# Variants of an antibody Fv directed at a VVA1548-family CRISPR-associated protein

The target is a CRISPR-associated protein of the VVA1548 family, from Gammaproteobacteria.

Target sequence: MTVYLVSRHQGAVEWMNHMGHQYDLHLTHLDSDNKLLAGDTVVGSLPINLVADLTERGVHYLHLSLYIPEHLRGIELSAEQLSQLYAKLEPYRVQRC

Starting Fv, numbered sequentially along each chain: VH: QVQLQESGPGLVKPSETLSLTCTVSGFSVSFNYLHWVRQAPGKGLEWLGVIKHAGITYYNTPFTSRLTISVDTSKNQFSLKLSSVTAADTAVYYCARLARNDLNHWGQGTLVTVSS VL: EIVLTQSPDFQSVTPKEKVTITCRASQSVDYRLHWYQQKPDQSPKLLIKHASELLSGIPSRFSGSGSGTDFTLTINSLEAEDAATYYCQQTYSTQLTFGQGTKLEIK

Predicted structure:
């Protein structure tokens, strides 16, 4: 049971750490070499077709919505700034018709 | 500061239900894997189960009929209930957040004795 | 169930010597194998995650290696404070298991 944070944004890593949310590994993207197992969790902002693939494999998905205003991008954010970001995690299951 | 602390009765009669609560501070119970692990006196660590987001649970197979793990998000707590206990359930019980990034957190453990 | 078998069960060791503890899994766990240290009357402490990733604040004398079924924890110059019981743990399965433990004592 491993939690993968899949994001190209360092702000996502900083926010997850600030909030104390679990992730075990950080990846910039999923690829065919990642050995995801049933019971693993992916946290990210993936296309819906990839989320459907995760659901079929028994991998749990948390959708990360994180908005970083342009003037805060690329800089180290304070604890107060991280607490004020618009962000949430939402569980989804997606099934193809 | 991250803390987990177990609480509950230290003595439980055989056939009754063992009930423990873990009070969590410094992080939310909602988006973390929250584990119960026990250790009988002089013995090794035994994983009991985990609860994660959306109330998803995985239990160690021998315990599936007797074990319930639940979360109370309003109190930032999660709990253990183990029914039909015997002397074999006497152990130190730990709540923990296992294998997280660079951090791993355990409660101090609480001894529960099953005796008549 | 994935059984983790540690070797040795017990070892008495002189300070500054190299210590090697092995963990063998009954089936492949890839790199999803972790090492814990537990001192008497204390909670376990994670030392190494994913076979070889040393946690922040853990002394560099600790190292881990292996993948698949065979894993090793190494202490390259034993200190008196390293007297403890060591456990391997796998998170490959949704049925998490610990090894039986390896107790190290200082001679």
């Amino acid at each position: 049971m491993t939690v993968y944070l899949v994001s190209r944004h360092q702000g996502a890593v900083e926010w997850m750490n600030h909030m104390g949310h679990q992730y075990d590994l950080h990846l910039t993207h999923l690829d065919s070499d990642n050995k995801l197992l049933a019971g693993d969790t992916v946290v990210g902002s993936l296309p819906i077709n990839l989320v459907a693939d995760l659901t079929e494999r028994g991998v749990h998905y948390l959708h990360l919505s994180l908005y970083i205003p342009e003037h805060l991008r690329g800089i180290e954010l304070s604890a107060e700034q991280l607490s004020q970001l618009y962000a949430k995690l939402e569980p989804y299951r997606v099934q193809r018709c | 500061q991250v803390q987990l602390q177990e609480s509950g009765p230290g003595l439980v009669k055989p056939s009754e239900t063992l009930s423990l609560t873990c009070t969590v501070s410094g992080f939310s119970v909602s988006f973390n894997y929250l584990h119960w692990v026990r250790q009988a006196p002089g013995k090794g660590l035994e994983w009991l189960g985990v609860i994660k987001h959306a109330g998803i649970t995985y239990y160690n197979t021998p315990f599936t009929s007797r074990l319930t793990i639940s979360v109370d998000t309003s109190k930032n707590q999660f709990s253990l209930k183990l029914s039909s206990v015997t002397a074999a359930d006497t152990a130190v019980y730990y709540c923990a957040r296992l294998a997280r990034n660079d951090l791993n957190h355990w409660g101090q453990g609480t001894l529960v004795t099953v005796s008549s | 169930e994935i059984v983790l078998t540690q070797s040795p069960d017990f070892q008495s060791v002189t300070p500054k010597e190299k210590v090697t503890i092995t963990c063998r899994a009954s089936q492949s766990v890839d790199y999803r194998l972790h090492w814990y240290q537990q001192k008497p009357d204390q909670s376990p402490k994670l030392l190494i995650k994913h076979a070889s990733e040393l946690l922040s604040g853990i002394p560099s004398r600790f190292s881990g290696s292996g993948s698949g079924t065979d894993f090793t924890l190494t202490i390259n110059s034993l200190e008196a404070e390293d007297a403890a019981t060591y456990y391997c743990q796998q998170t490959y399965s949704t049925q998490l298991t610990f090894g039986q433990g390896t107790k190290l004592e200082i001679k």

All structures and outcomes described here are computed predictions that have not been verified by measurement.

## 1. Heavy-chain Asn32Tyr

In CDR-H1, Asn32 hydrogen-bonds to the backbone of target Gly20 and Gln22 and rests against the latter. Tyrosine here makes a far poorer predicted binder than the starting Fv, which remains the parent sequence. No reliable pose emerges, probably because a bulky ring cannot reproduce the short amide's bonds.

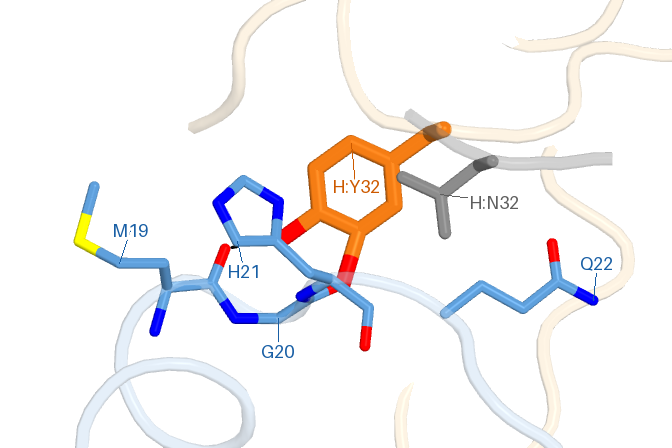
Heavy-chain Asn32Tyr, with the old side chain in gray, the new one in orange and target Met19 to Gln22 in blue. The close-ups each come from a single predicted structure, whose polar contacts are dashed; the text counts only contacts that most of the models share.

## 2. Heavy-chain Asn101Tyr

Asn101 of CDR-H3 shares a backbone-to-backbone hydrogen bond with target Tyr23. With tyrosine, predicted affinity is essentially unchanged, and the mutation is not kept. Packing against target Tyr23 and Asp24 replaces the bond, apparently an even exchange.

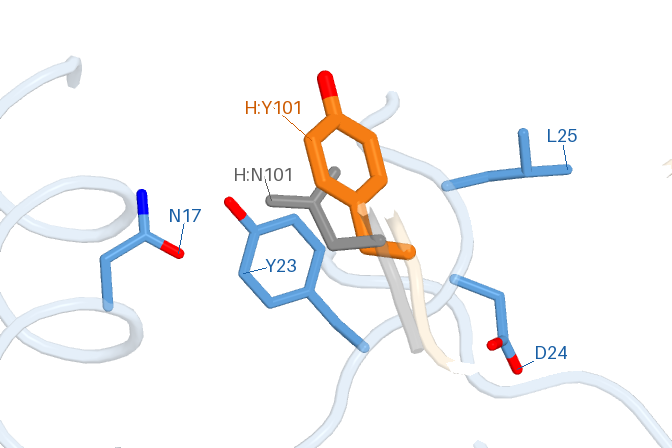
Heavy-chain Asn101Tyr beside target Tyr23, Asp24 and Leu25.

## 3. Light-chain Ser93Tyr

Ser93 in CDR-L3 only grazes target Met1. Tyrosine is predicted to weaken binding, and the candidate cannot be placed with confidence. So marginal a starting contact does not explain the loss.

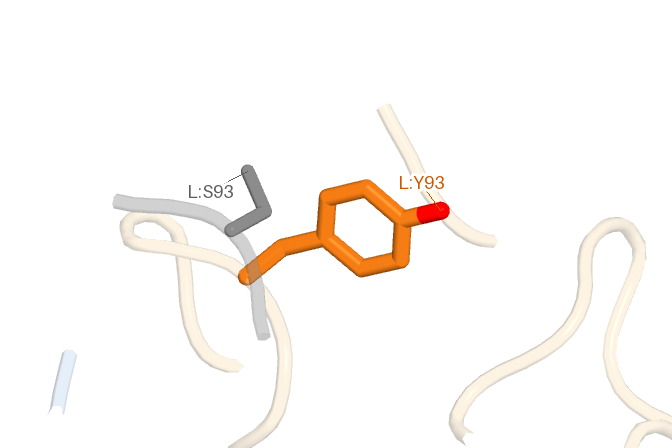
Light-chain Ser93Tyr, with no target residue near enough to be drawn.

## 4. Heavy-chain His53Leu

His53 of CDR-H2 lies against the target strand residues His60 and Leu62. Predicted affinity falls with leucine. The binding geometry becomes uncertain, but the result suggests that hydrophobicity alone cannot replace the flat, polar imidazole.

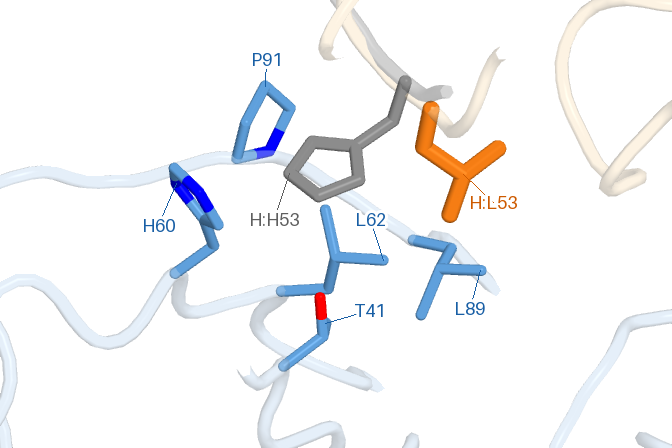
Heavy-chain His53Leu near target Thr41, His60 and Leu62.

## 5. Heavy-chain Ile56Phe

Ile56, also in CDR-H2, touches target His60. Phenylalanine brings a predicted loss, with no dependable pose. Although aromatic rings can stack with histidine, this site may accommodate a compact, branched side chain more easily.

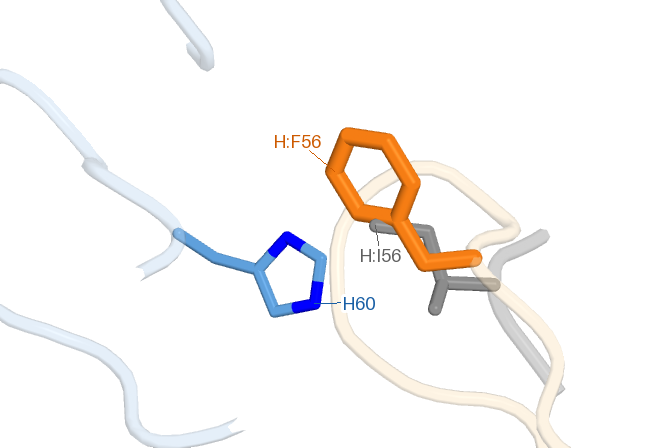
Heavy-chain Ile56Phe next to target His60.

## 6. Light-chain Thr94Ile

Thr94 of CDR-L3 sits just within reach of target Met1, Ala38 and Gly39. Isoleucine is predicted to diminish binding. The complex is too uncertain to interpret, although the missing hydroxyl or the added bulk could be responsible.

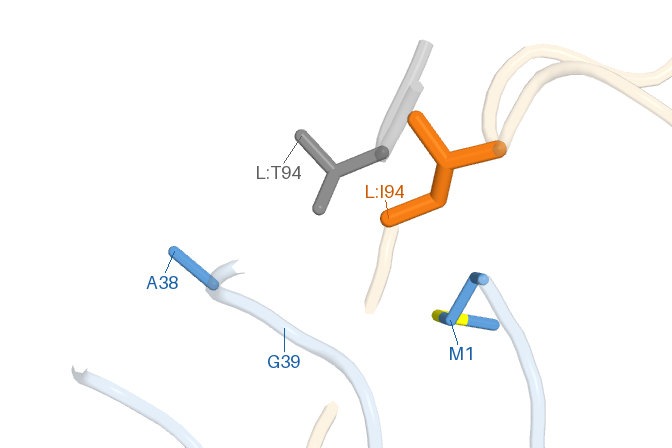
Light-chain Thr94Ile with target Met1, Ala38 and Gly39.

## 7. Heavy-chain Asn32Arg

This candidate puts arginine in place of Asn32, the CDR-H1 partner of the target backbone at Gly20 and Gln22. Predicted affinity falls sharply, and no credible pose is found. Arginine and tyrosine can both donate hydrogen bonds, so asparagine's size and geometry are probably what matter.

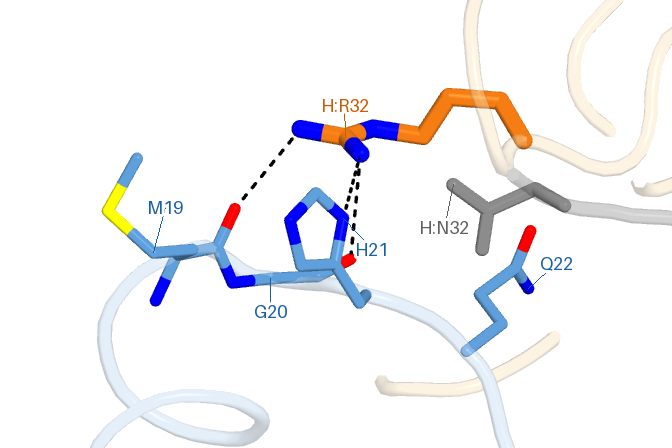
Heavy-chain Asn32Arg alongside target Met19 to Gln22.

## 8. Light-chain Thr91Asp

Thr91 in CDR-L3 forms a main-chain hydrogen bond with the backbone of target Met1. The aspartate variant is a better predicted binder and becomes the parent sequence. The bond persists, while heavy-chain Ala99 now meets target Gln22, and heavy-chain Arg100 gains packing and a backbone hydrogen bond with target Asp24. The carboxylate may complement a positive charge at the target's amino terminus, though no salt bridge is modelled.

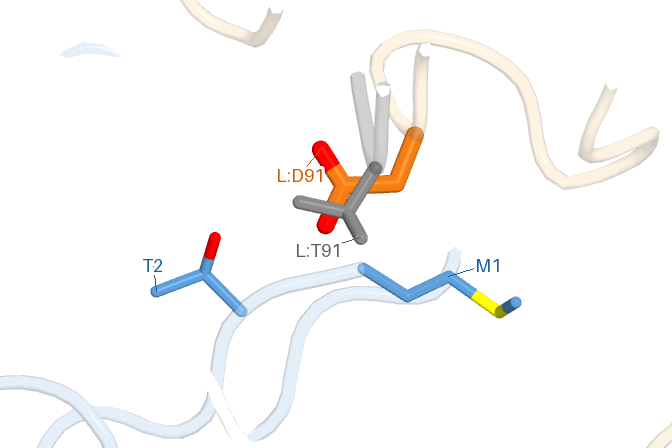
Light-chain Thr91Asp beside target Met1 and Thr2.

## 9. Heavy-chain Arg97Thr

From CDR-H3, Arg97 donates a hydrogen bond to the backbone of target Gly20. Threonine causes a large predicted loss. The candidate has no reliable pose, and threonine is presumably too short to reach that carbonyl.

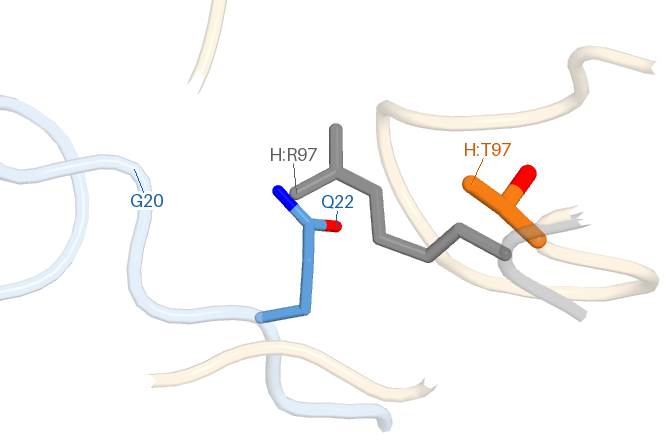
Heavy-chain Arg97Thr with target Gly20 and Gln22.

## 10. Heavy-chain Val50Ile

Val50 of CDR-H2 presses against target Met1. Isoleucine adds only one carbon, yet is predicted to weaken binding greatly. No trustworthy complex results, which suggests that there is little spare room around this methionine.

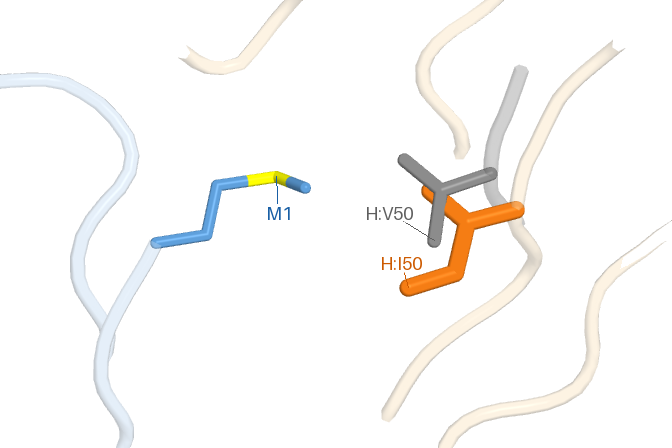
Heavy-chain Val50Ile next to target Met1.

## 11. Light-chain Thr94Ser

Serine removes a methyl group from Thr94, which brushes target Met1, Ala38 and Gly39. The candidate is a poorer predicted binder. Of these faint contacts only Met1 remains; heavy-chain Asn32 also loses packing with target Gln22, and heavy-chain Tyr33 loses target Met1 and Gly39. Since isoleucine is also unfavorable, threonine's branching and hydroxyl may both help to seat its neighbors.

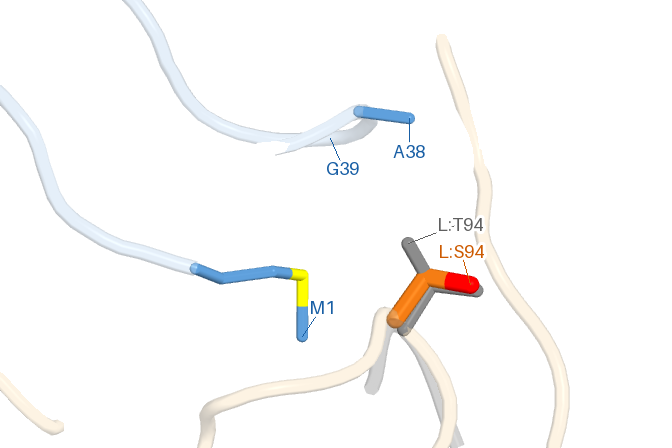
Light-chain Thr94Ser near target Met1, Ala38 and Gly39.

## 12. Heavy-chain Leu103Arg

Leu103 of CDR-H3 makes only glancing contact with target His21 and Gln22. Arginine is predicted to boost binding greatly and joins light-chain Asp91 in the parent sequence. It lies against Asn17 in a target helix, hydrogen-bonding to that side chain and to the backbone of Asn17 and His21. This polar reach seems to outweigh contacts lost by heavy-chain Asn32 and Tyr33. The same contacts vanish with light-chain Thr94Ser, so they alone may not explain that loss.

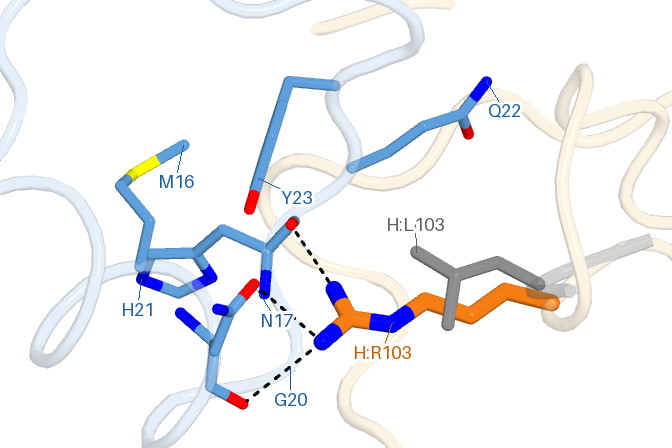
Heavy-chain Leu103Arg among target Asn17, His21 and Gln22.

## 13. Heavy-chain Tyr58Trp

Tyr58 in CDR-H2 contacts target Met1 and Gly39 and hydrogen-bonds to His60. With tryptophan, predicted affinity falls. The indole touches all three but lacks the bond, and light-chain Thr94 loses its packing with target Met1. Contacts gained by heavy-chain Asn32, Tyr33 and Lys52 apparently do not compensate, pointing to a role for the tyrosine hydroxyl.

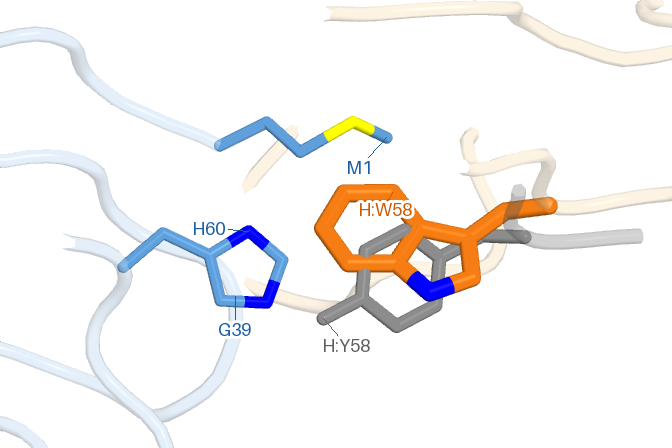
Heavy-chain Tyr58Trp with target Met1, Gly39 and His60.

## 14. Heavy-chain His53Trp

In the current parent sequence, His53 leans on target Leu62. Tryptophan is predicted to diminish binding. It spreads across target Thr41, Leu62 and Pro91, and heavy-chain Asn32 and Tyr33 regain contacts, while heavy-chain Lys52 loses its bond to target Gly39. These changes do not clearly explain the result; taken with leucine, it suggests a preference for a small polar ring.

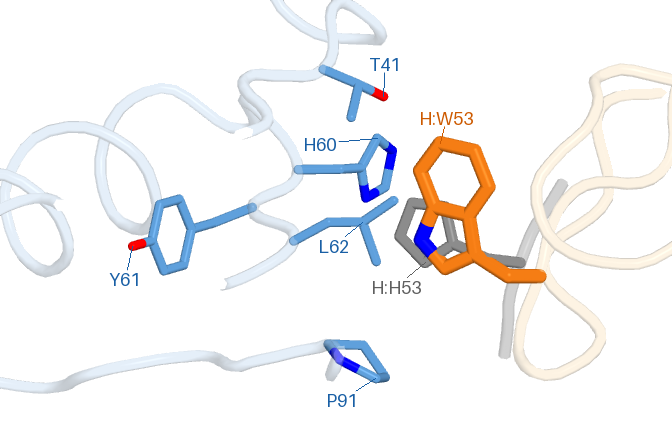
Heavy-chain His53Trp near target Thr41, His60, Leu62 and Pro91.

## 15. Heavy-chain Phe31Ile

Phe31 of CDR-H1 nestles among target His21, Leu62 and Leu89, with a backbone-to-backbone bond to Gln22. Isoleucine gives a predicted loss. It retains His21 and Leu89 but loses Leu62 and the bond, so the ring is probably needed to span this patch. Heavy-chain Arg97 regains its bond to target Gly20, whereas heavy-chain Arg103 loses one to the target Asn17 backbone.

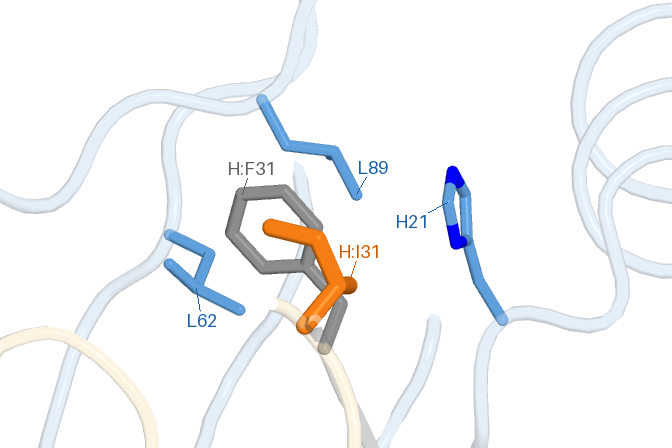
Heavy-chain Phe31Ile among target His21, Leu62 and Leu89.

## 16. Heavy-chain Ser30His

Ser30 in CDR-H1 scarcely reaches target His21. Histidine leaves predicted binding about the same and is not carried forward. Its contact is equally faint, consistent with a peripheral position.

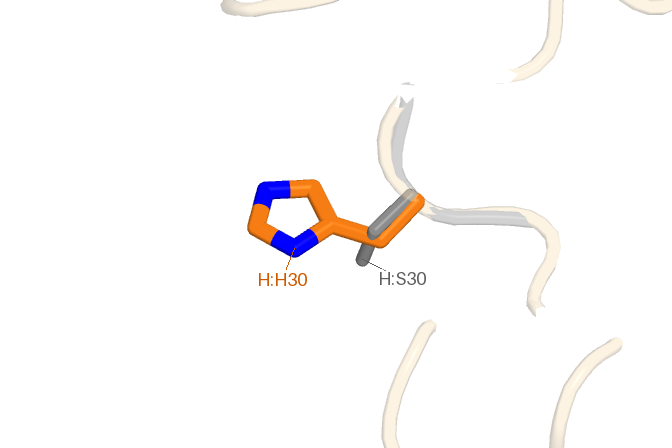
Heavy-chain Ser30His, with no target residue close enough to show.

## 17. Heavy-chain Lys52Ile

Lys52 of CDR-H2 hydrogen-bonds to target Thr41 and the Gly39 backbone. Isoleucine is predicted to strengthen binding and is retained. It gives up both bonds and settles against target His60. Heavy-chain Tyr33 recovers its bond to target Gly39 and its packing with Met1, and heavy-chain Asn32 again rests on target Gln22. A compact hydrophobic residue may avoid the cost of partly burying a flexible, charged one.

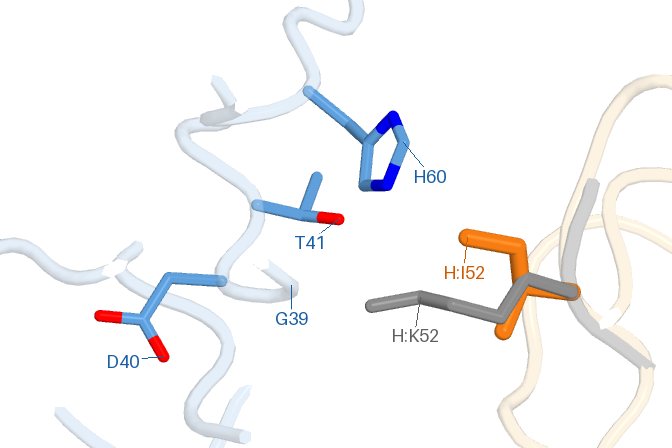
Heavy-chain Lys52Ile beside target Gly39, Thr41 and His60.

## The resulting design and the target's preferences

The best candidate combines light-chain Thr91Asp with heavy-chain Leu103Arg and Lys52Ile. It is a far better predicted binder than the starting Fv, and its interface is modelled with confidence.

Final Fv: VH: QVQLQESGPGLVKPSETLSLTCTVSGFSVSFNYLHWVRQAPGKGLEWLGVIIHAGITYYNTPFTSRLTISVDTSKNQFSLKLSSVTAADTAVYYCARLARNDRNHWGQGTLVTVSS VL: EIVLTQSPDFQSVTPKEKVTITCRASQSVDYRLHWYQQKPDQSPKLLIKHASELLSGIPSRFSGSGSGTDFTLTINSLEAEDAATYYCQQDYSTQLTFGQGTKLEIK

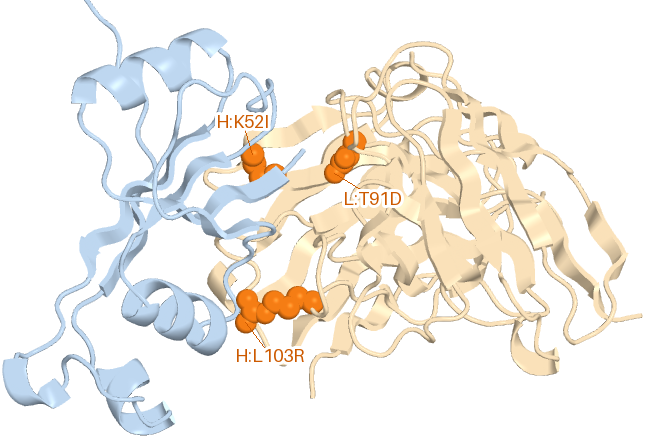
The final complex, with the target in pale blue, the binder in pale orange and side chains that differ from the start as orange spheres.

Around the target's Gly20 to Gln22 loop, the predictions favor heavy-chain hydrogen-bond donors of suitable length: a short amide at 32 and arginines at 97 and 103. The last extends to target Asn17, although only its packing persists in the final model. An aromatic ring at heavy-chain 31 links this loop to target Leu62 and Leu89.

Along the target strands bearing Thr41, His60 and Leu62, the preferred heavy-chain residues are isoleucines at 52 and 56, histidine at 53 and hydrogen-bonding tyrosines at 33 and 58. Target Met1 is best served by a small valine at heavy-chain 50 and an aspartate at light-chain 91. Nearby, light-chain Arg32 forms a salt bridge with target Asp40, though its importance is untested.

The predictions argue against enlarging heavy-chain 32, 50, 53, 56 or 58, shortening heavy-chain 31 or 97, placing tyrosine at light-chain 93, or replacing light-chain Thr94. They favor side chains matched in length and polarity to each site over added bulk.